Reading a nanobody interface, one variant at a time

The target is a bacterial protein containing a glycosyl hydrolase family 32 N-terminal domain. The site is a patch of strands and loops that mixes hydrophobic and charged side chains, and the binder is a nanobody. Every structure and binding outcome here is computed by a prediction model rather than measured in a laboratory.

Target sequence: MISWARYEGNPVVKVRPGGYDAEFCSDGKVFRDGDHWVMIYFGVGQGGAHIMAAFSRDLLHWTSHPEPLYKAGGHPRGLDKTYAHKVSLVYDPARDTLFMYYCAVGDQGRGICLLTDKPVPALHGGP

Starting nanobody: QVQLQESGGGLVQAGGSLRLSCAASGNHSGIVEMGWYRQAPGKEREFVAGIISRFLRIYADSVKGRFTISRDNAKNTVYLQMNSLKPEDTAVYYCAVYPFPDHSPDAATIYWGQGTQVTVSS

Structure prediction before any mutation:
């Protein structure tokens, strides 16, 4: 039998009327960044599903950034026209680069797309 | 409590570049985000770019691919490199810092600089 304690302050991230997560917030993934934590989640609002970020110092109280980390429709070939959501993150220390994989939904179907926080350098001799 | 000093604004021709700087001083412990907003005459202030963490940079759609935000943590300074400038980028640019809320979500306050004018001529 697994025993869990329920946090009384749930939900820790709430929808924001008029925002990019006005309809719902989902699929939070948390990582530590120095003296604080970052949650990457997706929100639905403003005509799509978008990748959002929130931050916390205590893992309990979270503040969501008003702007999306990435809005649906950003891919030049329309691969994520409808949704950009369900994120998976990995940090590559060899490249000092964050890889953000996400489910992309567009007119021609769905697949997994990748964003990085900086250009992907060559394995050797790159900048 | 936090003082923000912007610099680097000015007049530039379309297609040109400018680099804005903002240094934070005073009681700046607990700052989560440093970033930039802008306000053109007769318009509301709008988000331009922000840097939340070592990796996470957020850009408004209108500047993506042209502007780059960076931060020097040792100097508590944020930079905005603005390339391929357009007349539409003409505005007063404000540095903003977004501290962690304490134990109250309603206590968050954005600290604003005085602004620096950027004018892009045709």
């Amino acid at each position: 039998m697994i025993s869990w304690a329920r946090y009384e302050g749930n939900p820790v991230v709430k929808v924001r009327p008029g925002g990019y997560d006005a309809e719902f917030c989902s699929d939070g993934k948390v990582f530590r960044d120095g003296d604080h934590w970052v949650m990457i989640y997706f929100g639905v609002g403003q005509g799509g599903a978008h990748i959002m970020a929130a931050f916390s110092r205590d893992l309990l109280h979270w503040t969501s950034h008003p702007e999306p980390l990435y809005k649906a429709g950003g891919h030049p070939r329309g691969l994520d026209k409808t949704y950009a959501h369900k994120v998976s993150l990995v940090y590559d220390p060899a490249r000092d680069t964050l890889f953000m994989y996400y489910c992309a939904v567009g007119d021609q179907g769905r697949g997994i797309c990748l964003l990085t926080d900086k250009p992907v350098p060559a394995l050797h001799g790159g900048p | 409590q936090v003082q923000l000093q912007e610099s680097g604004g000015g007049l530039v021709q379309a297609g040109g570049s400018l680099r804005l700087s903002c240094a934070a001083s005073g009681n700046h412990s607990g700052i989560v985000e440093m970033g930039w907003y802008r306000q053109a005459p007769g318009k509301e202030r709008e988000f331009v770019a922000g840097i939340i963490s070592r990796f996470l940079r957020i850009y408004a759609d209108s500047v993506k691919g042209r502007f780059t935000i960076s931060r020097d943590n040792a100097k508590n300074t944020v930079y905005l490199q603005m390339n391929s400038l357009k007349p539409e980028d003409t505005a007063v640019y404000y540095c903003a810092v977004y501290p962690f809320p304490d134990h109250s979500p309603d206590a968050a306050t954005i600290y604003w600089g005085q602004g620096t004018q950027v004018t892009v001529s045709s």

Numbering runs sequentially along each chain rather than following an antibody scheme. Substitutions are always in the binder, and each variant is compared with the parent, the best design so far.

Which is predicted to bind more strongly, the parent or a variant with p.Ser29Gly and p.Glu33Thr? In CDR1, Ser29 grazes target Arg57 and Glu33 hydrogen-bonds to target His65. The variant appears stronger and becomes the parent. The Gly29 backbone hydrogen-bonds to target Arg57, while Thr33 trades its predecessor's bond for contact with target Phe55. Either could be responsible.

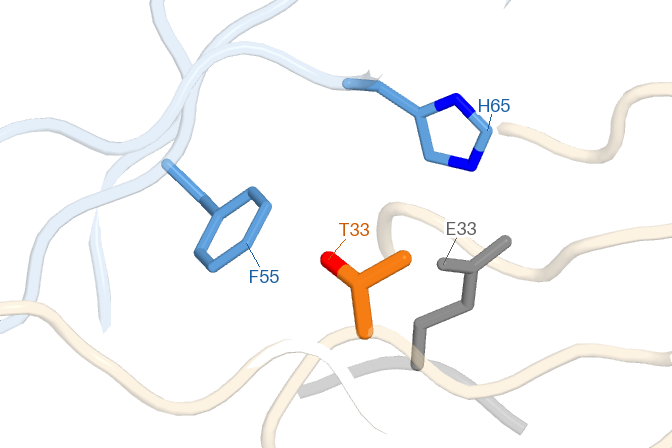
p.Glu33Thr beside target Phe55 and His65, with the old side chain gray, the new one orange and target residues blue. Each close-up shows one of several predicted models, with close polar atoms joined by dashes; the discussion ignores those that don't recur across predictions.

Are p.Ser53Val and p.Pro101Asn likely to make the binder stickier? Ser53 in CDR2 hydrogen-bonds to target Asp33, and Pro101 in CDR3 lies against target His61, Trp62 and Thr63. No, the prediction is less sticky, and the model cannot place the binder reliably. Valine has no hydroxyl to offer the aspartate, and losing proline may loosen CDR3.

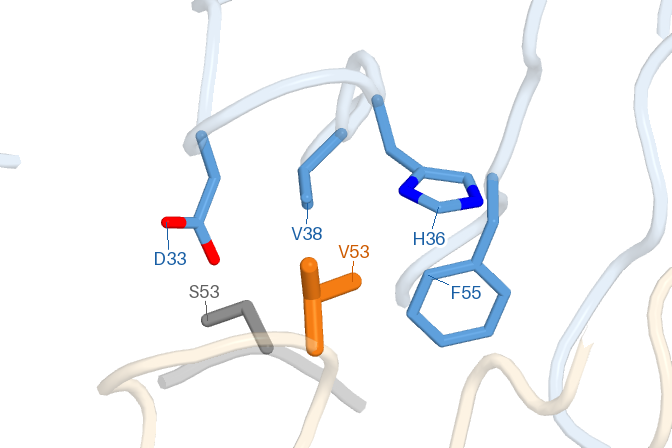
p.Ser53Val with target Asp33, His36, Val38 and Phe55.

Would p.Tyr98Lys and p.Pro101Asp help or hurt? Tyr98 in CDR3 rests on target Phe55 and Pro66, and Pro101 on target His61, Trp62 and Thr63. They are predicted to hurt. Lys98 reaches target Phe55 and Thr63, but Asp101 makes no lasting contact. Charged side chains may be poor replacements for rings on this largely uncharged surface.

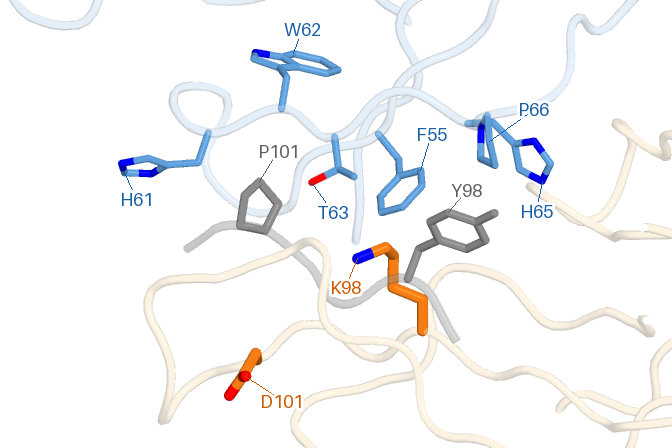
p.Tyr98Lys and p.Pro101Asp with target Phe55, His61, Trp62, Thr63, His65 and Pro66.

How does a variant with p.Thr33Asn and p.Asp102Leu compare with the parent? Thr33 touches target Phe55, and Asp102 in CDR3 only brushes target His61. In the model it probably underperforms. Asn33 still meets target Phe55 and Leu102 holds no contact, so the contacts explain little.

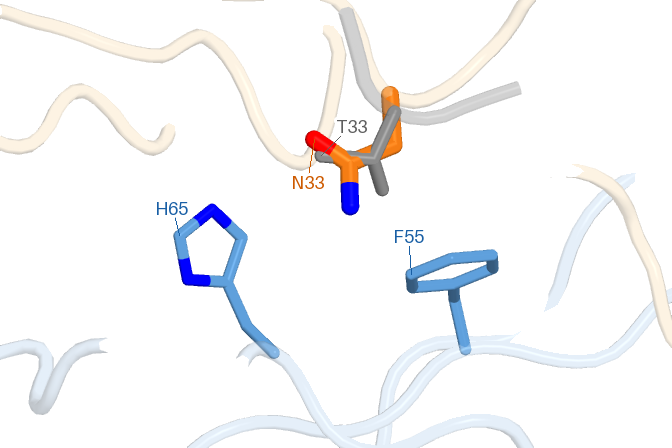
p.Thr33Asn with target Phe55 and His65.

What is the expected outcome of p.Phe55Tyr, p.Ile58Tyr, p.Phe100Tyr and p.Pro101Tyr? In CDR2, binder Phe55 contacts target Tyr91, Leu98 and Asp117, and Ile58 contacts target His65, Glu67 and Leu69. In CDR3, Phe100 covers target His36 and Phe55 through Arg57, and Pro101 covers target His61 through Thr63. Predicted binding is greatly diminished, with no dependable pose. The added bulk may crowd the interface, though no one tyrosine can be blamed.

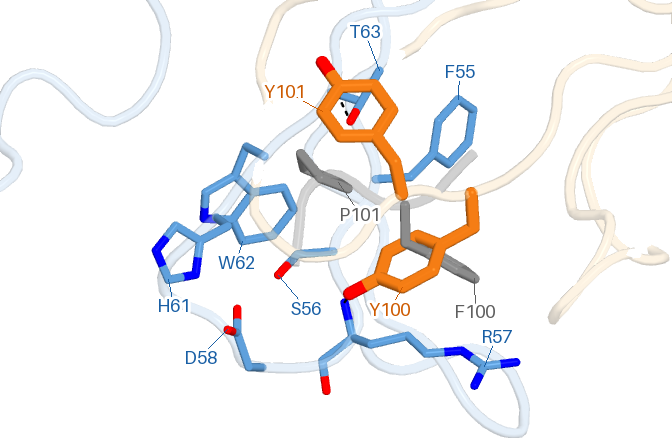
p.Phe100Tyr and p.Pro101Tyr with target Phe55 through Asp58 and His61 through Thr63.

Do p.Ile52Leu and p.Ser53Lys reduce predicted affinity? Ile52 in CDR2 leans on target His65, and Ser53 bonds to target Asp33. Yes, modelled affinity falls sharply and the pose becomes uncertain. Lysine complements an aspartate in charge but may be too long here, and leucine branches differently from isoleucine.

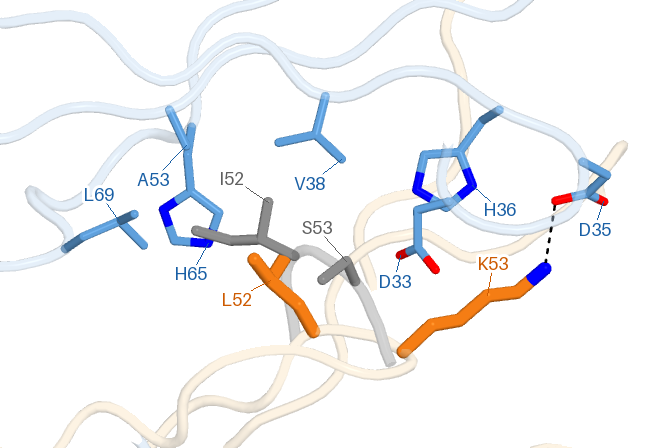
p.Ile52Leu and p.Ser53Lys with target Asp33, His36, Val38, His65 and Leu69.

Which should bind more strongly, the parent or a variant with p.Ser53Pro and p.Phe100Trp? Ser53 bonds to target Asp33, and Phe100 spans target His36 and Phe55 through Arg57. The parent is predicted far stronger, and the variant finds no convincing placement. Proline removes the hydroxyl and constrains the backbone, which may disturb CDR2, though the larger tryptophan could contribute.

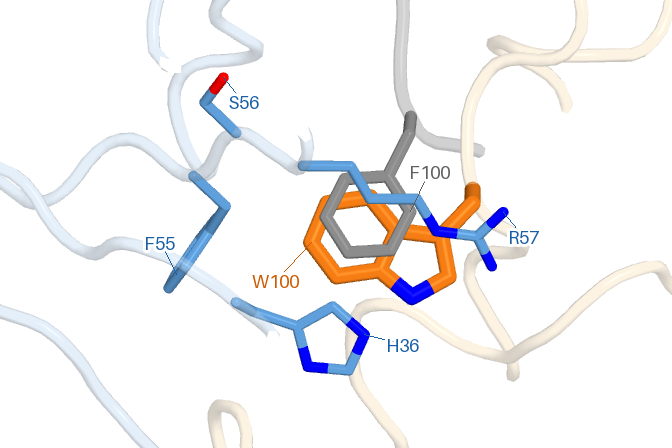
p.Phe100Trp with target His36, Phe55, Ser56 and Arg57.

Are p.Thr33Ser, p.Ile52Val, p.Leu56Phe and p.Tyr98Trp likely to make the binder stickier? Thr33 touches target Phe55, Ile52 target His65, Leu56 in CDR2 target Leu69 and Leu98, and Tyr98 target Phe55 and Pro66. Yes, it is predicted stickier, and all four are carried forward. Ser33 hydrogen-bonds to target His65, and Val52 nestles among target Phe55, His65 and Leu69. Phe56 adds target Ile40 to the two leucines, and Trp98 lies on target Thr63 and Pro66. Framework Tyr37 also gains a hydrogen bond to target Glu67. Smaller central residues may let the larger rings settle in, but the credit belongs to the set.

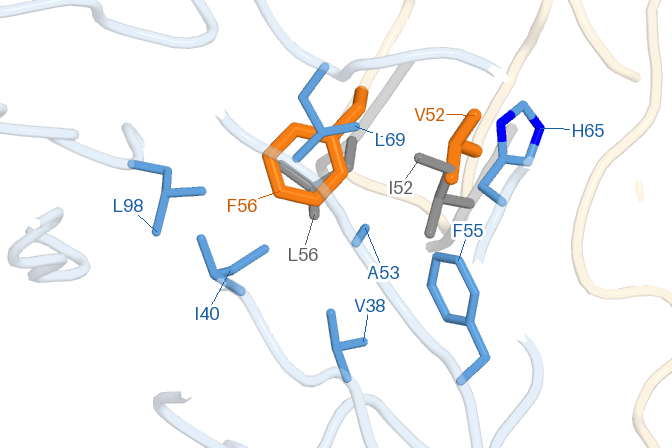
p.Leu56Phe and p.Ile52Val with target Val38, Ile40, Phe55, His65, Leu69 and Leu98.

Would p.Phe56Leu and p.Asp102Asn help or hurt? Phe56 sits on target Ile40, Leu69 and Leu98, while Asp102 skims target His61. They are predicted to hurt badly. Leu56 no longer reaches target Ile40, Asn102 has no stable contact, and binder Ser53 loses its bond to target Asp33. The ring probably fills this hydrophobic patch better and may steady CDR2.

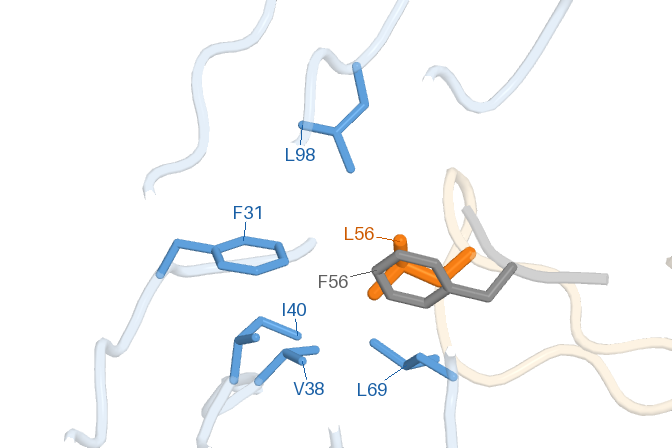
p.Phe56Leu with target Phe31, Val38, Ile40, Leu69 and Leu98.

How does a variant with p.Val52Ser, p.Phe55Leu, p.Ile58Leu and p.Ile110Lys compare? Val52 contacts target Phe55, His65 and Leu69, and binder Phe55 contacts target Phe31, Asp33 and Leu98. Ile58 touches target Leu69, and Ile110 in CDR3 grazes target Pro66. Its predicted binding falls far below the parent's, without a trustworthy pose. Stripping hydrophobic surface from several places is a plausible cause.

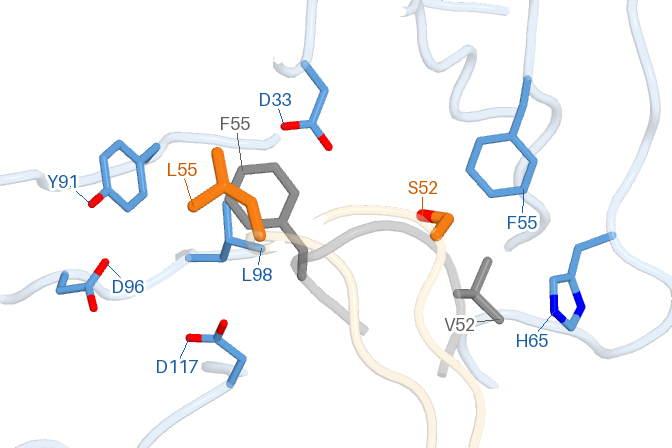
p.Phe55Leu and p.Val52Ser with target Asp33, Phe55, His65, Tyr91, Leu98 and Asp117.

What is the expected outcome of p.Arg54Pro and p.Ala108Pro? Arg54 in CDR2 forms a salt bridge with target Asp33, and Ala108 in CDR3 brushes target Thr63. Binding is probably diminished. Pro54 still touches the aspartate, Pro108 makes no regular contact, and binder Phe55 slips off target Phe31 and Asp33. Proline lacks a backbone NH and may distort either loop.

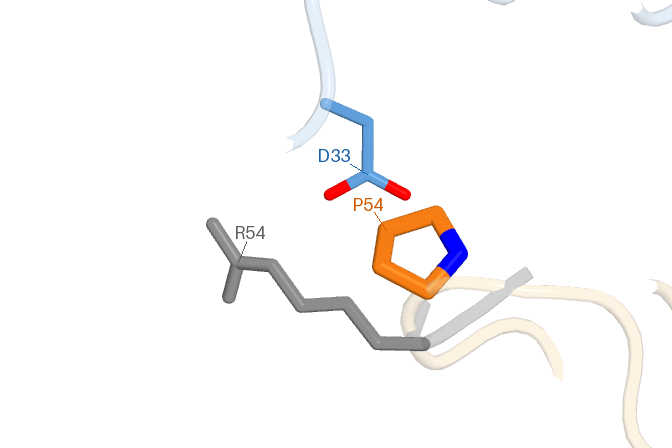
p.Arg54Pro beside target Asp33.

Do p.Gly30Tyr and p.Val52His reduce predicted affinity? Gly30 in CDR1 is just in reach of target Arg57, and Val52 sits among target Phe55, His65 and Leu69. Yes, the computed drop is large. Tyr30 gains target Asp35 and His36, but His52 loses target Leu69, and the hydrogen bonds from binder Gly29 and Ser33 disappear. The added bulk may displace CDR1.

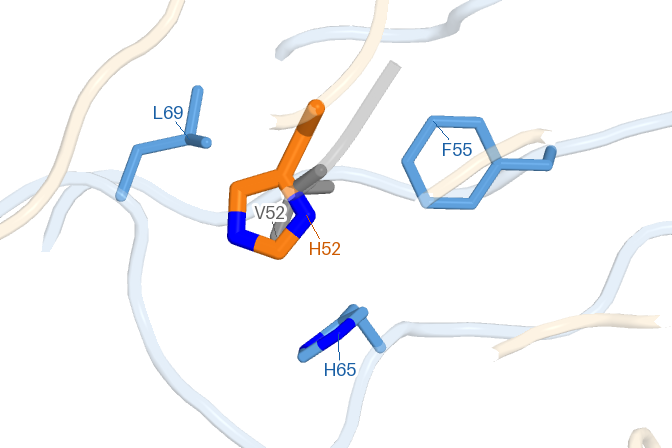
p.Val52His with target Phe55, His65 and Leu69.

Which should bind more strongly, the parent or a variant with p.Phe55Lys and p.Ile58Tyr? Binder Phe55 meets target Phe31, Asp33 and Leu98, and Ile58 meets target Leu69. The model favors the parent by a wide margin. Lys55 keeps only target Leu98, while Tyr58 adds target Glu67. A flexible, charged chain probably cannot replace the ring, though the tyrosine may share the blame.

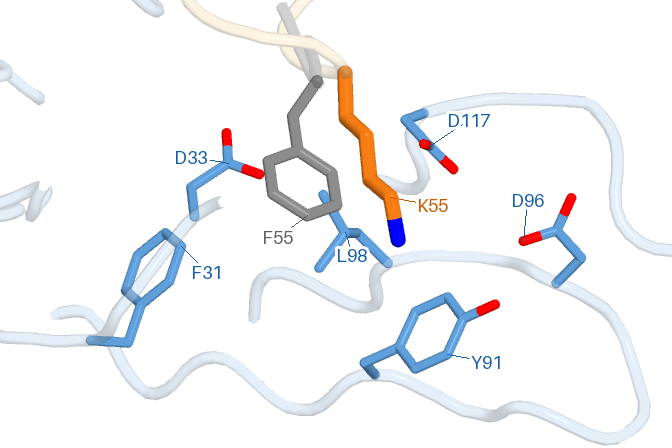
p.Phe55Lys with target Phe31, Asp33, Tyr91, Leu98 and Asp117.

Are p.Phe56Ile, p.Phe100Trp, p.Pro101Asn and p.Asp102Tyr likely to make the binder stickier? Phe56 covers target Ile40, Leu69 and Leu98, and Phe100 touches target His36 and Arg57. Pro101 rests on target Thr63, and Asp102 skims target His61. No, it is predicted less sticky. Trp100 adds target Phe55 and Ser56, and Tyr102 grazes target Arg57, but Ile56 keeps only target Leu69 and Asn101 loses its hold. The wider reach of Trp100 apparently cannot offset the losses.

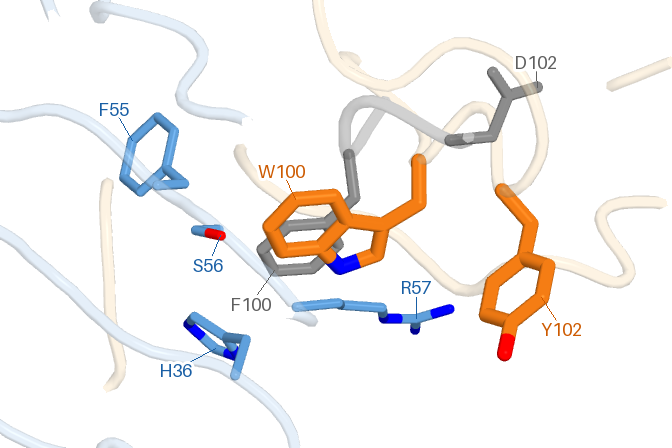
p.Phe100Trp and p.Asp102Tyr with target His36, Phe55, Ser56 and Arg57.

Would p.Arg54Asn and p.Phe55Tyr help or hurt? Arg54 pairs with target Asp33, and binder Phe55 lies on target Phe31, Asp33 and Leu98. Neither, really: predicted binding is about the same, and the parent stays. Tyr55 keeps all three contacts, while Asn54 only brushes the aspartate. This suggests that the salt bridge is dispensable and that either ring serves at position 55.

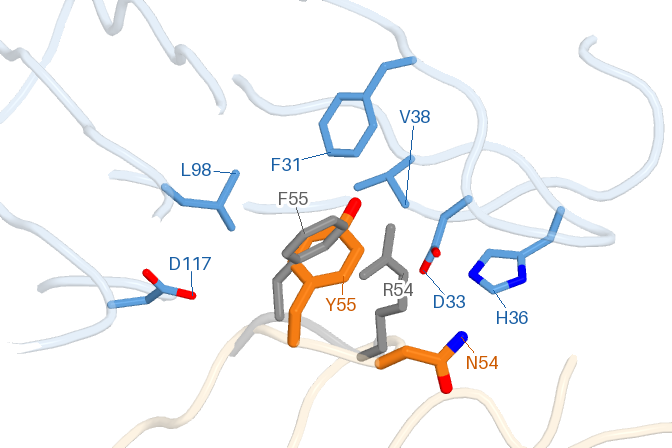
p.Phe55Tyr and p.Arg54Asn with target Phe31, Asp33, His36, Val38, Leu98 and Asp117.

How does a variant with p.Gly29Ser and p.Phe100His compare? The Gly29 backbone bonds to target Arg57, and Phe100 touches target His36 and Arg57. In the model it probably outperforms the parent, and it takes over that role. Yet Ser29 only grazes target Asp35 and Arg57, and His100 has no persistent contact. Elsewhere, binder Val32 reaches target His36, Trp98 reaches target Phe55, and framework Asp61 forms a salt bridge with target Lys71. The binder may have shifted slightly, since the new side chains' own contacts do not explain the gain.

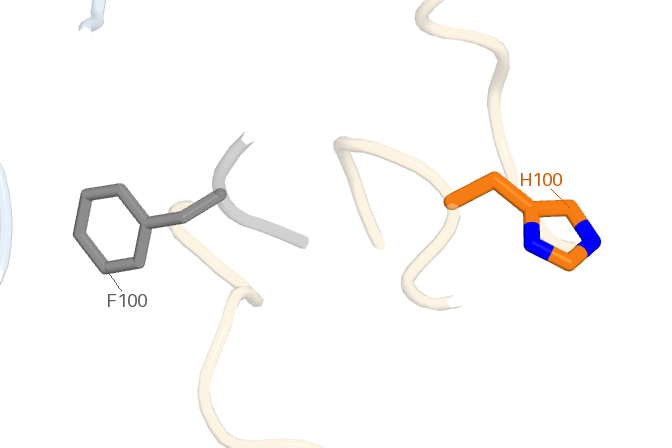
p.Phe100His, with the old binder laid onto the new pose and no target residue near enough to draw.

What is the expected outcome of p.Phe55Gly and p.Trp98Asp? Binder Phe55 contacts target Tyr91 and Leu98, and Trp98 spreads over target Phe55 and Thr63 through Pro66. Predicted binding is severely diminished, and no reliable pose emerges. Removing both rings probably takes away too much buried surface.

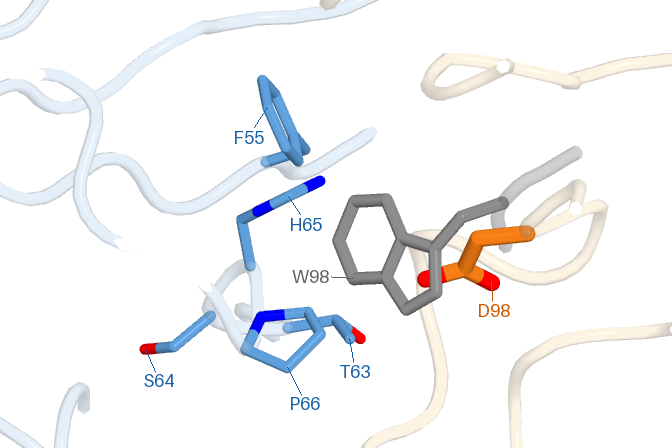
p.Trp98Asp with target Phe55, Thr63, Ser64, His65 and Pro66.

Do p.Ser29Lys, p.Val32Leu, p.Ser53His and p.Trp98Leu reduce predicted affinity? Ser29 grazes target Asp35 and Arg57, and Val32 in CDR1 touches target His36 and Phe55. Ser53 bonds to target Asp33, and Trp98 covers target Phe55 and Thr63 through Pro66. Yes, modelled affinity seems to decrease. The Lys29 backbone bonds to target Arg57, and His53 keeps the aspartate bond while adding contacts. However, Leu32 loses target His36, Leu98 only skims target His65 and Pro66, and the salt bridge to target Lys71 breaks. Losing tryptophan's broad face is a likely contributor.

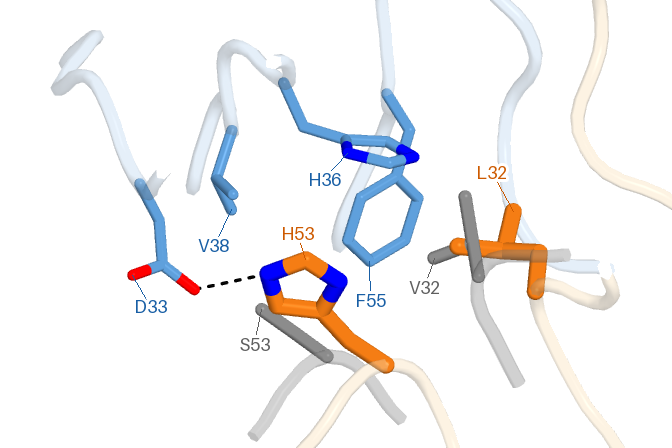
p.Ser53His and p.Val32Leu with target Asp33, His36, Val38 and Phe55.

The best design overall carries p.Glu33Ser, p.Ile52Val, p.Leu56Phe, p.Tyr98Trp and p.Phe100His, with position 29 back at serine. It is predicted to bind far better than the start, with a confidently modelled interface.

Final nanobody: QVQLQESGGGLVQAGGSLRLSCAASGNHSGIVSMGWYRQAPGKEREFVAGIVSRFFRIYADSVKGRFTISRDNAKNTVYLQMNSLKPEDTAVYYCAVWPHPDHSPDAATIYWGQGTQVTVSS

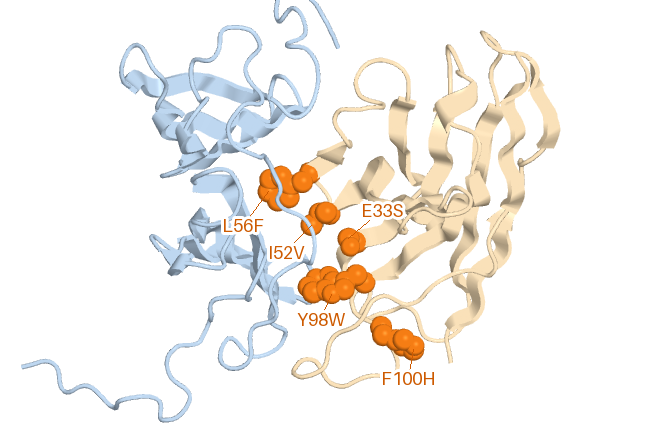
The final complex, with the target pale blue, the binder pale orange and side chains that differ from the start as orange spheres.

The predictions favor three aromatic anchors on the binder: phenylalanine or tyrosine at 55 against target Leu98, phenylalanine at 56 on target Ile40, Leu69 and Leu98, and tryptophan at 98 across target Phe55 and Thr63 through Pro66. Between them they favor a compact valine at 52 and serines at 33 and 53, hydrogen-bonded to target His65 and Asp33 respectively. Binder Ile58 adds hydrophobic contact, while framework Tyr37 and Asp61 pair with target Glu67 and Lys71.

They disfavor charged or non-aromatic residues at the anchors, polar ones at 52, proline at 53 or 54, and replacing Ser53 or Pro101, whereas a large hydrophobic ring at 100 appears unnecessary. Because substitutions always came in groups, each of these preferences remains an inference.